The surface that the binder covered on its target, a bacterial sterol-binding protein, lay near the end of the target chain. There, helices bearing phenylalanine, methionine and leucine side chains flanked a short strand and a loop containing glycine and aspartate.

Target sequence: MATNPSDFFAAKAEQLQGASGALDGINATYQFNLSGDDGGNWVIQLSDENKEVREGEEEDAQCVISMTAEDFMAMIGGSLNPQMAFMTGKLRVKGDMGLALKLQSVLA

The starting design was a helical minibinder of 86 residues: SEELVRFMELVLSELEKAAAEGRFELAKDVAEQFVDQLKEELAKMQADPGHSKDDERRVKKTLRKAKKVHKVSKKLAKKEAAAANN

A model of the two together, with the target as the first chain:
Amino acid sequence: MATNPSDFFAAKAEQLQGASGALDGINATYQFNLSGDDGGNWVIQLSDENKEVREGEEEDAQCVISMTAEDFMAMIGGSLNPQMAFMTGKLRVKGDMGLALKLQSVLA
Amino acid sequence: SEELVRFMELVLSELEKAAAEGRFELAKDVAEQFVDQLKEELAKMQADPGHSKDDERRVKKTLRKAKKVHKVSKKLAKKEAAAANN
Repeated sequence: MATNPSDFFAAKAEQLQGASGALDGINATYQFNLSGDDGGNWVIQLSDENKEVREGEEEDAQCVISMTAEDFMAMIGGSLNPQMAFMTGKLRVKGDMGLALKLQSVLA
Repeated sequence: SEELVRFMELVLSELEKAAAEGRFELAKDVAEQFVDQLKEELAKMQADPGHSKDDERRVKKTLRKAKKVHKVSKKLAKKEAAAANN
């Protein structure tokens, strides 16, 4: 399991390139803005034809997730539930909340 | 969608519970973000010609109630902070 966001997103990029049909049916662009130590900005762009993970920003992202890198790693590790993160102010969502509800699947 | 509306209603329920338990600073902070998110979702819903009128009514109700929790929690958090300084 990755120990920082950069390694996580690199592994996710590799996972999505090798996985036929994974996350099909999700047509969305997610922007992650992670603050604090090991923070940064990443994009996960999903369609049935192309599944891409890249460092940077996407102006047209439909779902923008902002949180600390520490909380992000807790969330992907399973110790922080995304709904609880939102309700306790650790995760901010800008854009499509319905896409935010799919985060657990997208990040798994 | 139904899932999103149910989630928003669940968040409202948790906010009302937090305020009822006297956790006004927490309720204030979370409600402020939640109100902004509800406004954004309502605007997107209203711009979608295929949206459910029932979903819109539920989100409007949730927004109204969240604004009330925010207003009350903000006032009581301020009053609580003033009392602690005595």

Every structure and outcome described here came from computation, and none from measurement. Each mutant was built on the best design so far, called the incumbent, and compared with it. The first incumbent was the starting design, which the prediction could not place reliably on the target.

## Mutant 1: Glu3Gln

Glu3Gln, in the binder's first helix, was predicted to be harmless but brought no gain. It removed a negative charge while keeping the size of the side chain. Neither version had a dependable position on the target, so no contacts could be compared, and Glu3 stayed.

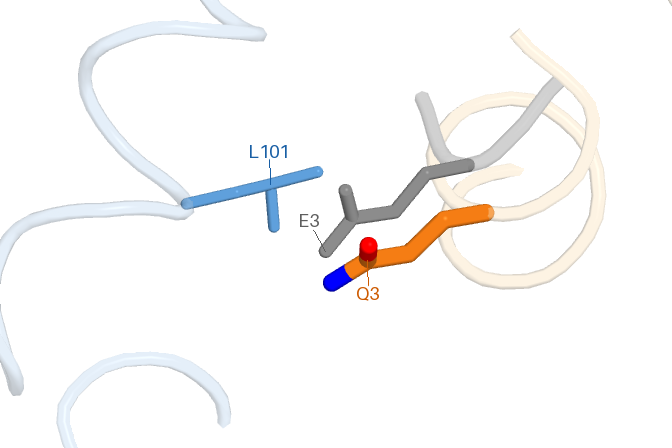
Glu3Gln is shown near target Leu101, with the old side chain gray, the new one orange and the target's residues blue, as in every close-up. In every panel, a dashed line is a polar contact in that particular model; the discussion ignores those that don't recur across predictions.

## Mutant 2: Glu40Ala

Predicted affinity was essentially unchanged by Glu40Ala, in the binder's second helix. Trimming the acidic side chain to a methyl group left the docking as uncertain as before, and the mutation was dropped.

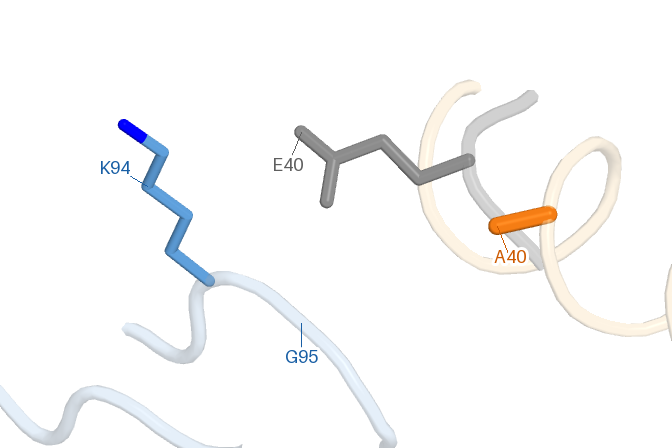
Glu40Ala is shown with target Lys94 and Gly95.

## Mutant 3: Gln37Tyr

Gln37Tyr, also in the second helix, came out behind in the prediction. A flexible amide became a bulky aromatic ring, but without a trustworthy complex for either design, the loss could not be traced to a contact. The starting design remained the incumbent.

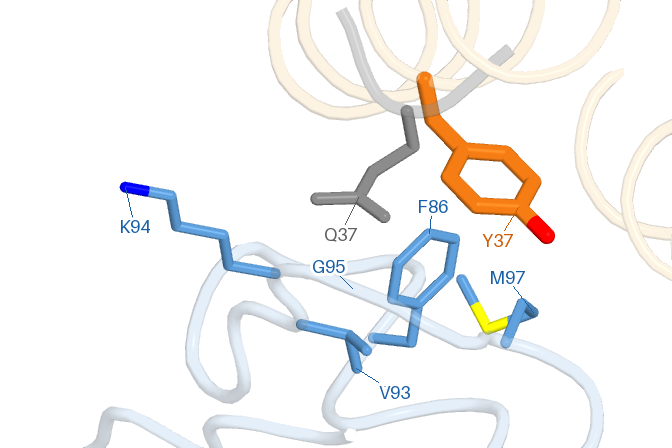
Gln37Tyr is shown among target Phe86, Val93, Gly95 and Met97.

## Mutant 4: Val30Ala

Val30Ala, earlier in the second helix, finished about level in the prediction. Alanine generally suits a helix better than valine but offers less nonpolar surface. The binder still found no settled placement, and Val30 was kept.

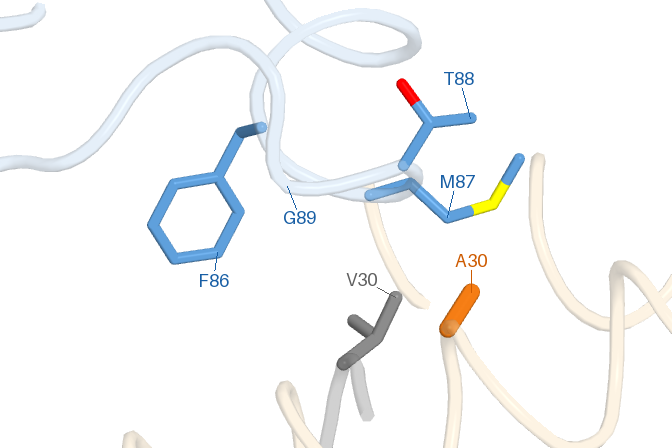
Val30Ala is shown beside target Phe86, Met87, Thr88 and Gly89.

## Mutant 5: Glu14Gln + Glu40Tyr

Predicted affinity increased with Glu14Gln + Glu40Tyr, and this mutant became the incumbent. The binder now took a definite position: Gln14 in its first helix rested on target Met87, and Tyr40 in its second lay against target Gly95 and Asp96.

Glycine leaves its backbone accessible to a flat ring, and a glutamate at position 40 might have been repelled by Asp96. Since alanine there had made no difference, removing that charge was apparently insufficient. The gain could have come from the ring, from Gln14 or from both.

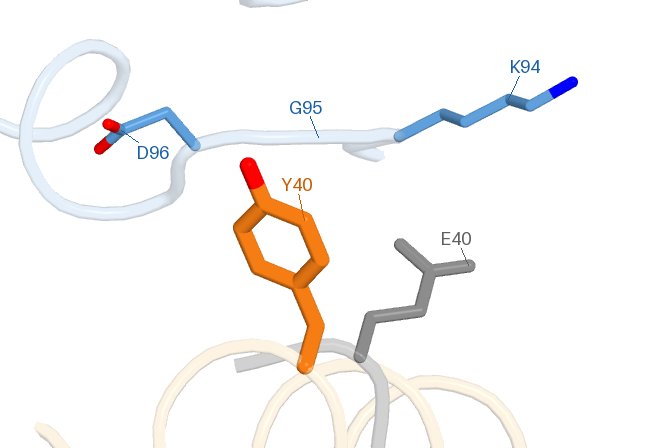
Glu40Tyr is shown with target Lys94, Gly95 and Asp96.

## Mutant 6: Glu3Asp + Leu4Met + Phe7Trp

Glu3Asp + Leu4Met + Phe7Trp, all in the first helix, was predicted to be very harmful and was discarded. In the incumbent, Glu3 had grazed target Leu101, Leu4 had met target Met97, Gly98 and Leu101, and Phe7 had nestled among target Gln83, Phe86, Met97 and Leu101. The mutant lost its reliable placement. Tryptophan may have been too large for that space, although its effect was not separated from the others.

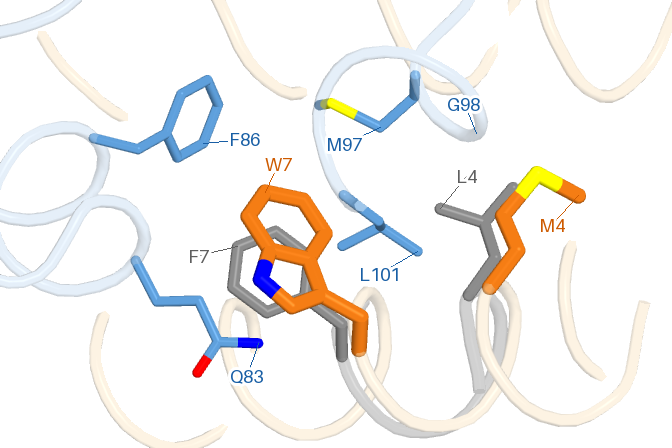
Phe7Trp and Leu4Met are shown with target Gln83, Phe86, Met97, Gly98 and Leu101.

## Mutant 7: Gln37Asn

Gln37Asn came out ahead in the prediction and was carried forward. Shorter by one methylene, asparagine kept the hydrogen bond to the backbone of target Val93 and the contact with target Met97, while giving up packing against Val93. Elsewhere, binder Met8 reached Met97, and binder Val30 left target Thr88. The shorter amide plausibly satisfied the same backbone while letting the helices settle more comfortably.

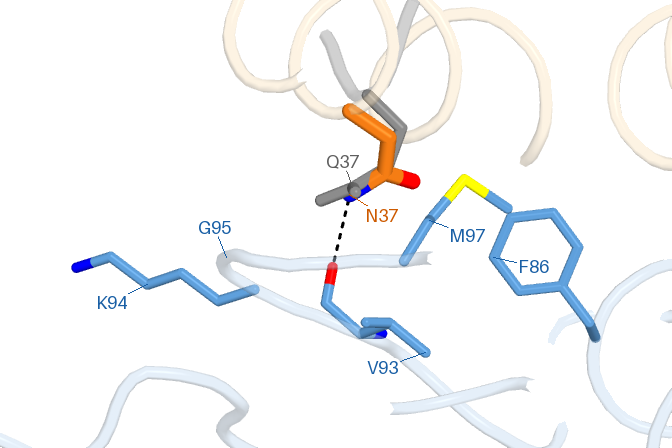
Gln37Asn is shown among target Phe86, Val93, Gly95 and Met97.

## Mutant 8: Gln14Trp

Gln14Trp left predicted affinity about where it was. Glutamine had touched target Met87, whereas tryptophan covered both Met84 and Met87, and binder Leu10 also met Met87. The added nonpolar contact brought no evident benefit, for reasons the contacts did not reveal, so Gln14 stayed.

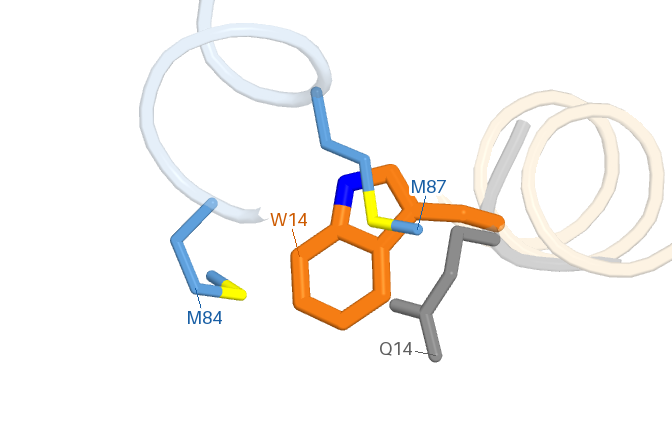
Gln14Trp is shown beside target Met84 and Met87.

## Mutant 9: Phe7His + Phe34Tyr + Asn37Trp

With Phe7His + Phe34Tyr + Asn37Trp, predicted affinity decreased sharply, and the incumbent stood. Binder Phe7 had lain against target Gln83, Met97 and Leu101, binder Phe34 against target Phe86, and binder Asn37 had bonded to the Val93 backbone. The mutant could not be docked with confidence. Making the rings more polar and replacing a small amide with a large indole were both possible causes.

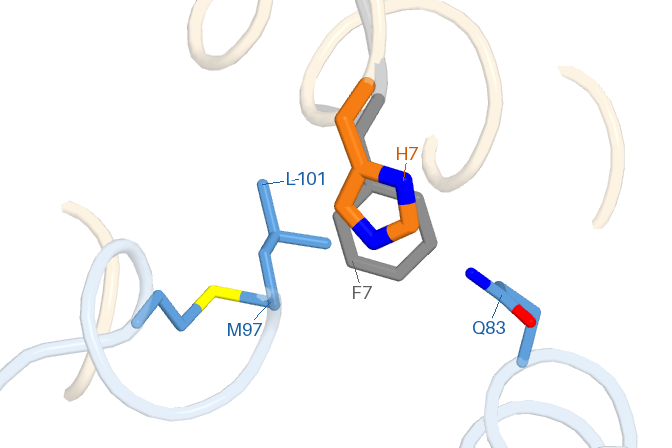
Phe7His is shown with target Gln83, Met97 and Leu101, with the mutant laid onto the earlier design's pose.

## Mutant 10: Phe7Leu + Gln33Tyr + Lys44Leu

Phe7Leu + Gln33Tyr + Lys44Leu came out far behind in the prediction and was rejected. Binder Gln33 had leaned on target Phe86, Arg92 and Val93 and hydrogen-bonded to the Val93 backbone, while binder Lys44 had formed a salt bridge with target Asp96. The amide, the positive charge and the Phe7 ring vanished together, so the resulting uncertain placement could not be blamed on any one loss.

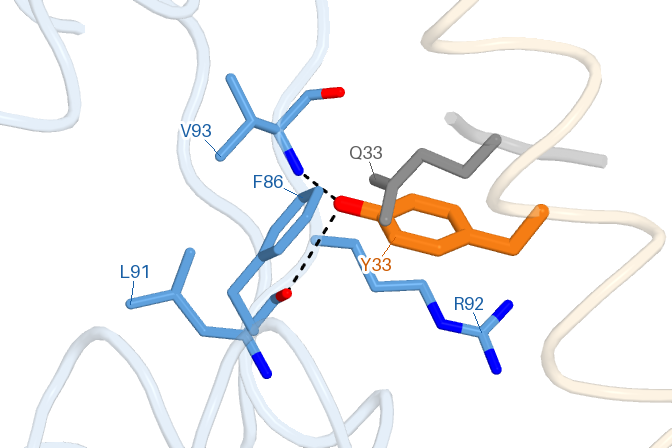
Gln33Tyr is shown with target Phe86, Leu91, Arg92 and Val93.

## Mutant 11: Glu41Asn

Glu41Asn, in the second helix, was predicted to be helpful and joined the incumbent. Glutamate had touched target Met97 and bonded to its backbone, but it also held a negative charge close to target Asp96. Asparagine kept the backbone bond and both touched and hydrogen-bonded to Asp96, probably turning a repulsion into an attraction.

Binder Asn37 also gained a hydrogen bond to the backbone of target Gly95, while binder Leu15 and Val30 reached target Met87 and Phe86, respectively.

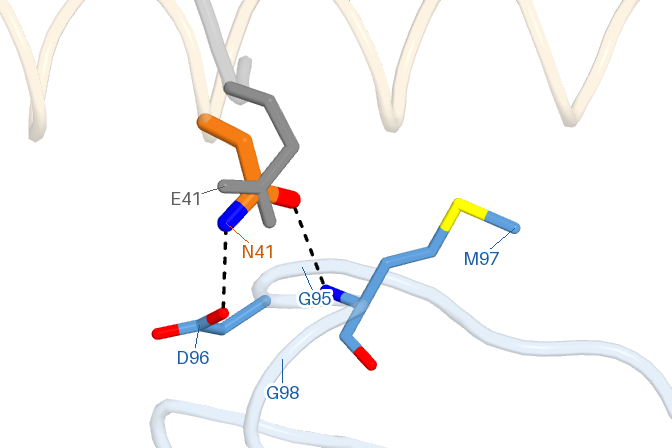
Glu41Asn is shown with target Gly95, Asp96, Met97 and Gly98.

## Mutant 12: Asn41His

Asn41His decreased predicted affinity and was dropped. Histidine lay against target Asp96 and Met97 and kept the bond to the Met97 backbone, but lost the hydrogen bond to Asp96. Binder Asn37 also lost its bond to target Gly95, and binder Met8 and Val30 parted from Met97 and Phe86. The ring seemed to fit this loop less well than the compact amide.

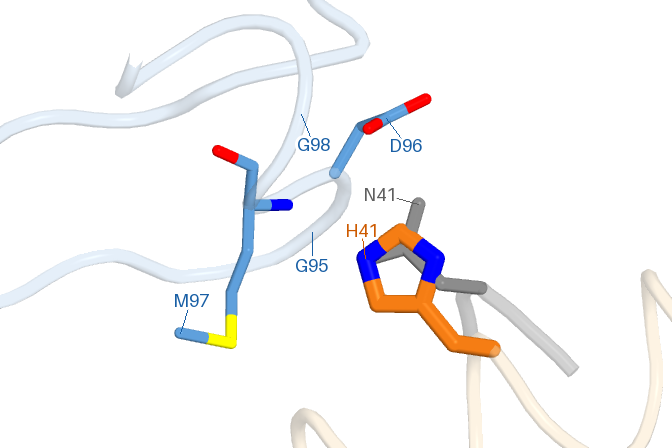
Asn41His is shown with target Gly95, Asp96, Met97 and Gly98.

## Mutant 13: Asn37Arg

Asn37Arg was predicted to be severely harmful, so Asn37 stayed. Asparagine had bonded to the backbones of target Val93 and Gly95 while touching Met97, and with arginine no credible docking remained. A long, charged side chain probably could not be accommodated so near the target backbone, which agreed with the earlier results for tyrosine and glutamine.

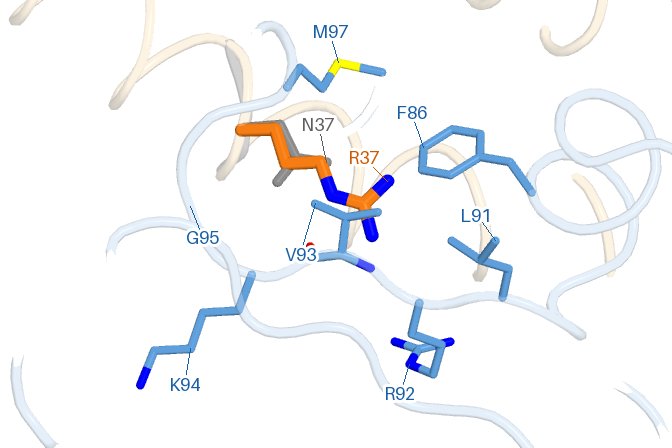
Asn37Arg is shown near target Phe86, Val93, Gly95 and Met97, with the mutant laid onto the earlier design's pose.

## Mutant 14: Leu10Asn + Val11Ile + Ala18Leu

Leu10Asn + Val11Ile + Ala18Leu, along the first helix, came out ahead in the prediction and became the incumbent. Position 10 only brushed target Gln83, before and after. Val11 had touched target Phe86 and Met87, whereas Ile11 touched just Phe86. Leu18 reached Met87, where alanine had made no lasting contact.

Meanwhile, binder Phe7, Leu15 and Phe34 lost touch with target Gln83, Met87 and Met97, respectively. Leucine against methionine was an attractive nonpolar explanation for the gain, but no mutant isolated it.

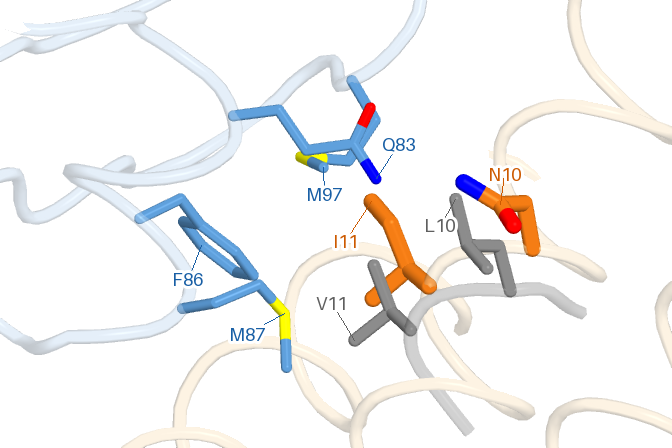
Val11Ile and Leu10Asn are shown with target Gln83, Phe86, Met87 and Met97.

## Mutant 15: Gln14Glu

Gln14Glu, which restored the starting residue, was predicted to be harmless but no better, and was not adopted. Glutamate rested on target Met87 just as glutamine had. This tolerance suggested that Tyr40 had mattered more in mutant 5, although the surrounding sequence had since changed.

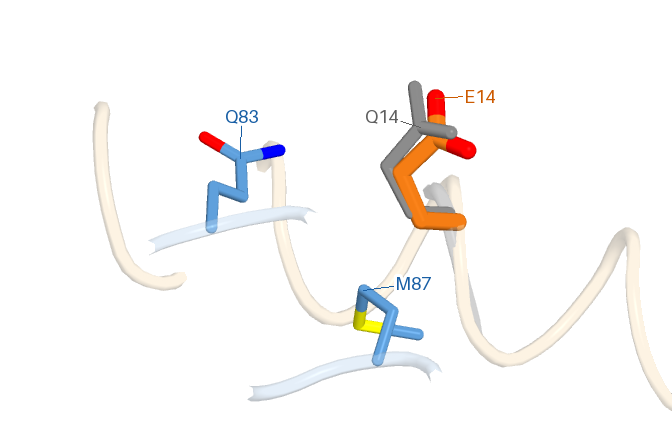
Gln14Glu is shown beside target Gln83 and Met87.

## Mutant 16: Gln14Glu + Leu18Ala + Tyr40Ile

Predicted affinity decreased greatly with Gln14Glu + Leu18Ala + Tyr40Ile, and the incumbent was kept. Glu14 still touched target Met87, but Ala18 fell short of it, and Ile40 met target Gly95 without reaching Asp96. Binder Asn41 lost its hold on Asp96, instead bonding to the Gly95 backbone and touching target Met97, which binder Phe34 also regained. Because Gln14Glu alone had been neutral, the loss probably arose at position 18, position 40 or both.

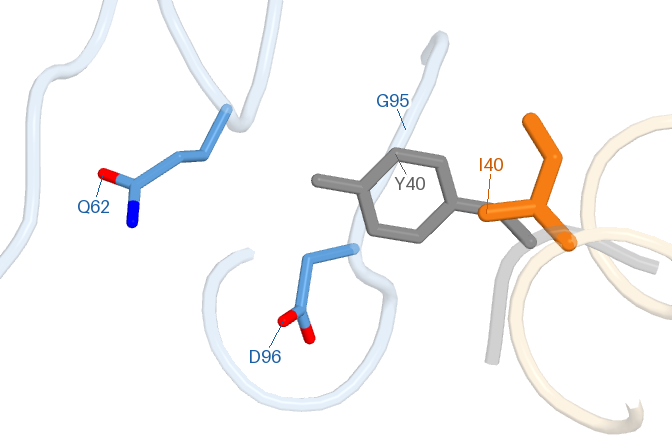
Tyr40Ile is shown with target Gln62, Gly95 and Asp96.

## Mutant 17: Leu18Ala + Gln33Tyr + Asn41Phe

Leu18Ala + Gln33Tyr + Asn41Phe finished far behind in the prediction and was set aside. It removed the leucine that covered target Met87 and put aromatic rings in place of the amides that bonded to target Val93, Asp96 and Met97. The binder's position became uncertain. Gln33Tyr had now featured in two large losses, though never alone.

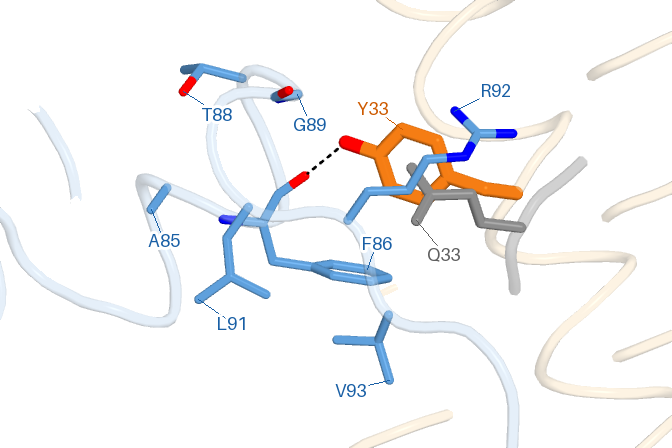
Gln33Tyr is shown among target residues including Phe86, Leu91, Arg92 and Val93.

## Mutant 18: Asn41Ser

Asn41Ser was predicted to be harmful and was not retained. Serine only skimmed target Met97, without the hydrogen bonds to its backbone or to Asp96. Binder Phe7 and Phe34 regained target Gln83 and Met97, while binder Met8 left Met97. Being neutral and polar was apparently insufficient here, and serine was probably too short to reach asparagine's partners.

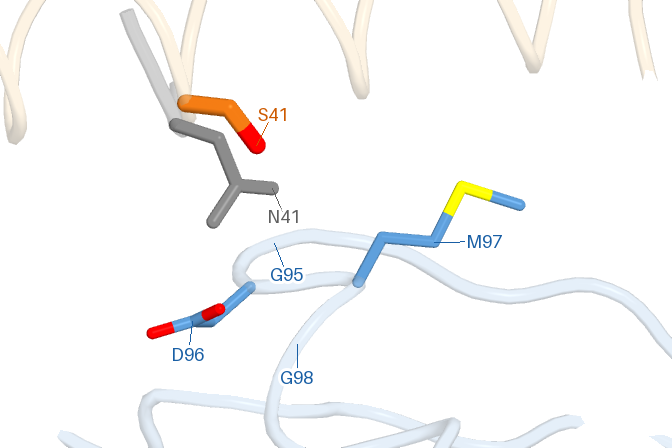
Asn41Ser is shown with target Gly95, Asp96, Met97 and Gly98.

## Mutant 19: Phe7Tyr

Phe7Tyr made no appreciable difference to predicted affinity, and Phe7 stayed. Tyrosine kept the contacts with target Met97 and Leu101 and added Gln83. Binder Ile11 and Phe34 came against Met97 as binder Met8 withdrew. The site seemed to accept a hydroxyl when the six-membered ring was preserved.

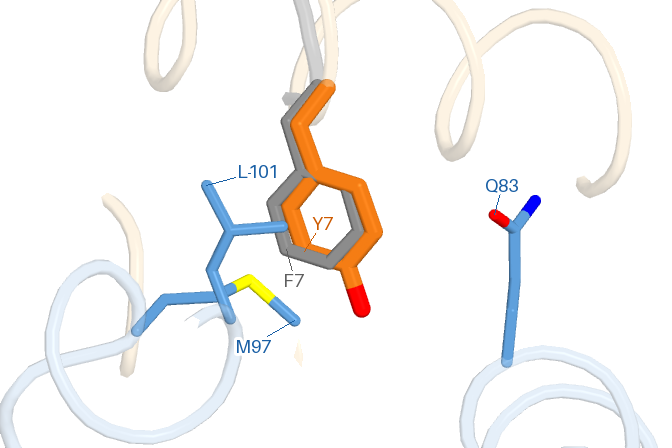
Phe7Tyr is shown with target Gln83, Met97 and Leu101.

## What the target wanted from a binder

The best design overall was mutant 14, which came out far ahead of the start in the prediction and had a confidently modelled interface. It carried Leu10Asn + Val11Ile + Glu14Gln + Ala18Leu + Gln37Asn + Glu40Tyr + Glu41Asn.

Final sequence: SEELVRFMENILSQLEKLAAEGRFELAKDVAEQFVDNLKYNLAKMQADPGHSKDDERRVKKTLRKAKKVHKVSKKLAKKEAAAANN

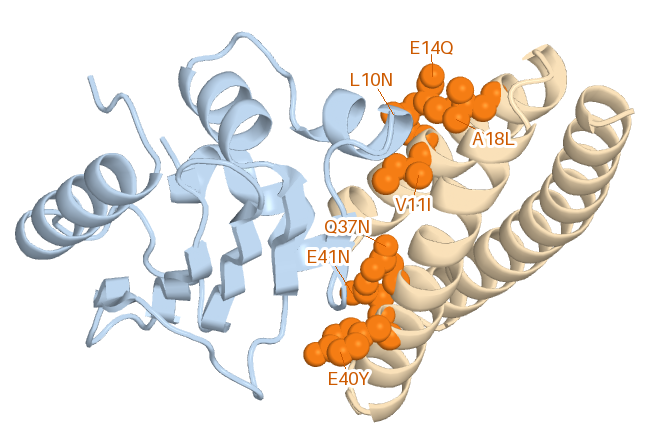
The whole final complex is shown with the target pale blue, the binder pale orange and the side chains that differ from the start as orange spheres.

The predictions favored nonpolar cover over the target's helices. Binder Leu4, Phe7 and Met8 gathered around target Met97, binder Ile11, Val30 and Phe34 around target Phe86, and binder Leu18 lay on target Met87. Position 7 accepted phenylalanine or tyrosine, while position 14 tolerated glutamine, glutamate and tryptophan alike.

Along the target's strand and loop, the predictions favored amides of suitable length. The clearest evidence was for binder Asn37, bonded to the backbones of Val93 and Gly95, and binder Asn41, bonded to Asp96 and the Met97 backbone. Binder Gln33 at the Val93 backbone, Tyr40 over Gly95 and Asp96, and a positive Lys44 beside Asp96 completed this face, though their support came from combined mutations.

The changes to avoid, according to the predictions, were a bulky or long side chain at position 37, a negative charge at position 41, and any replacement there that gave up the hydrogen bond to target Asp96. Replacing several established contact residues at once repeatedly brought large decreases in predicted affinity.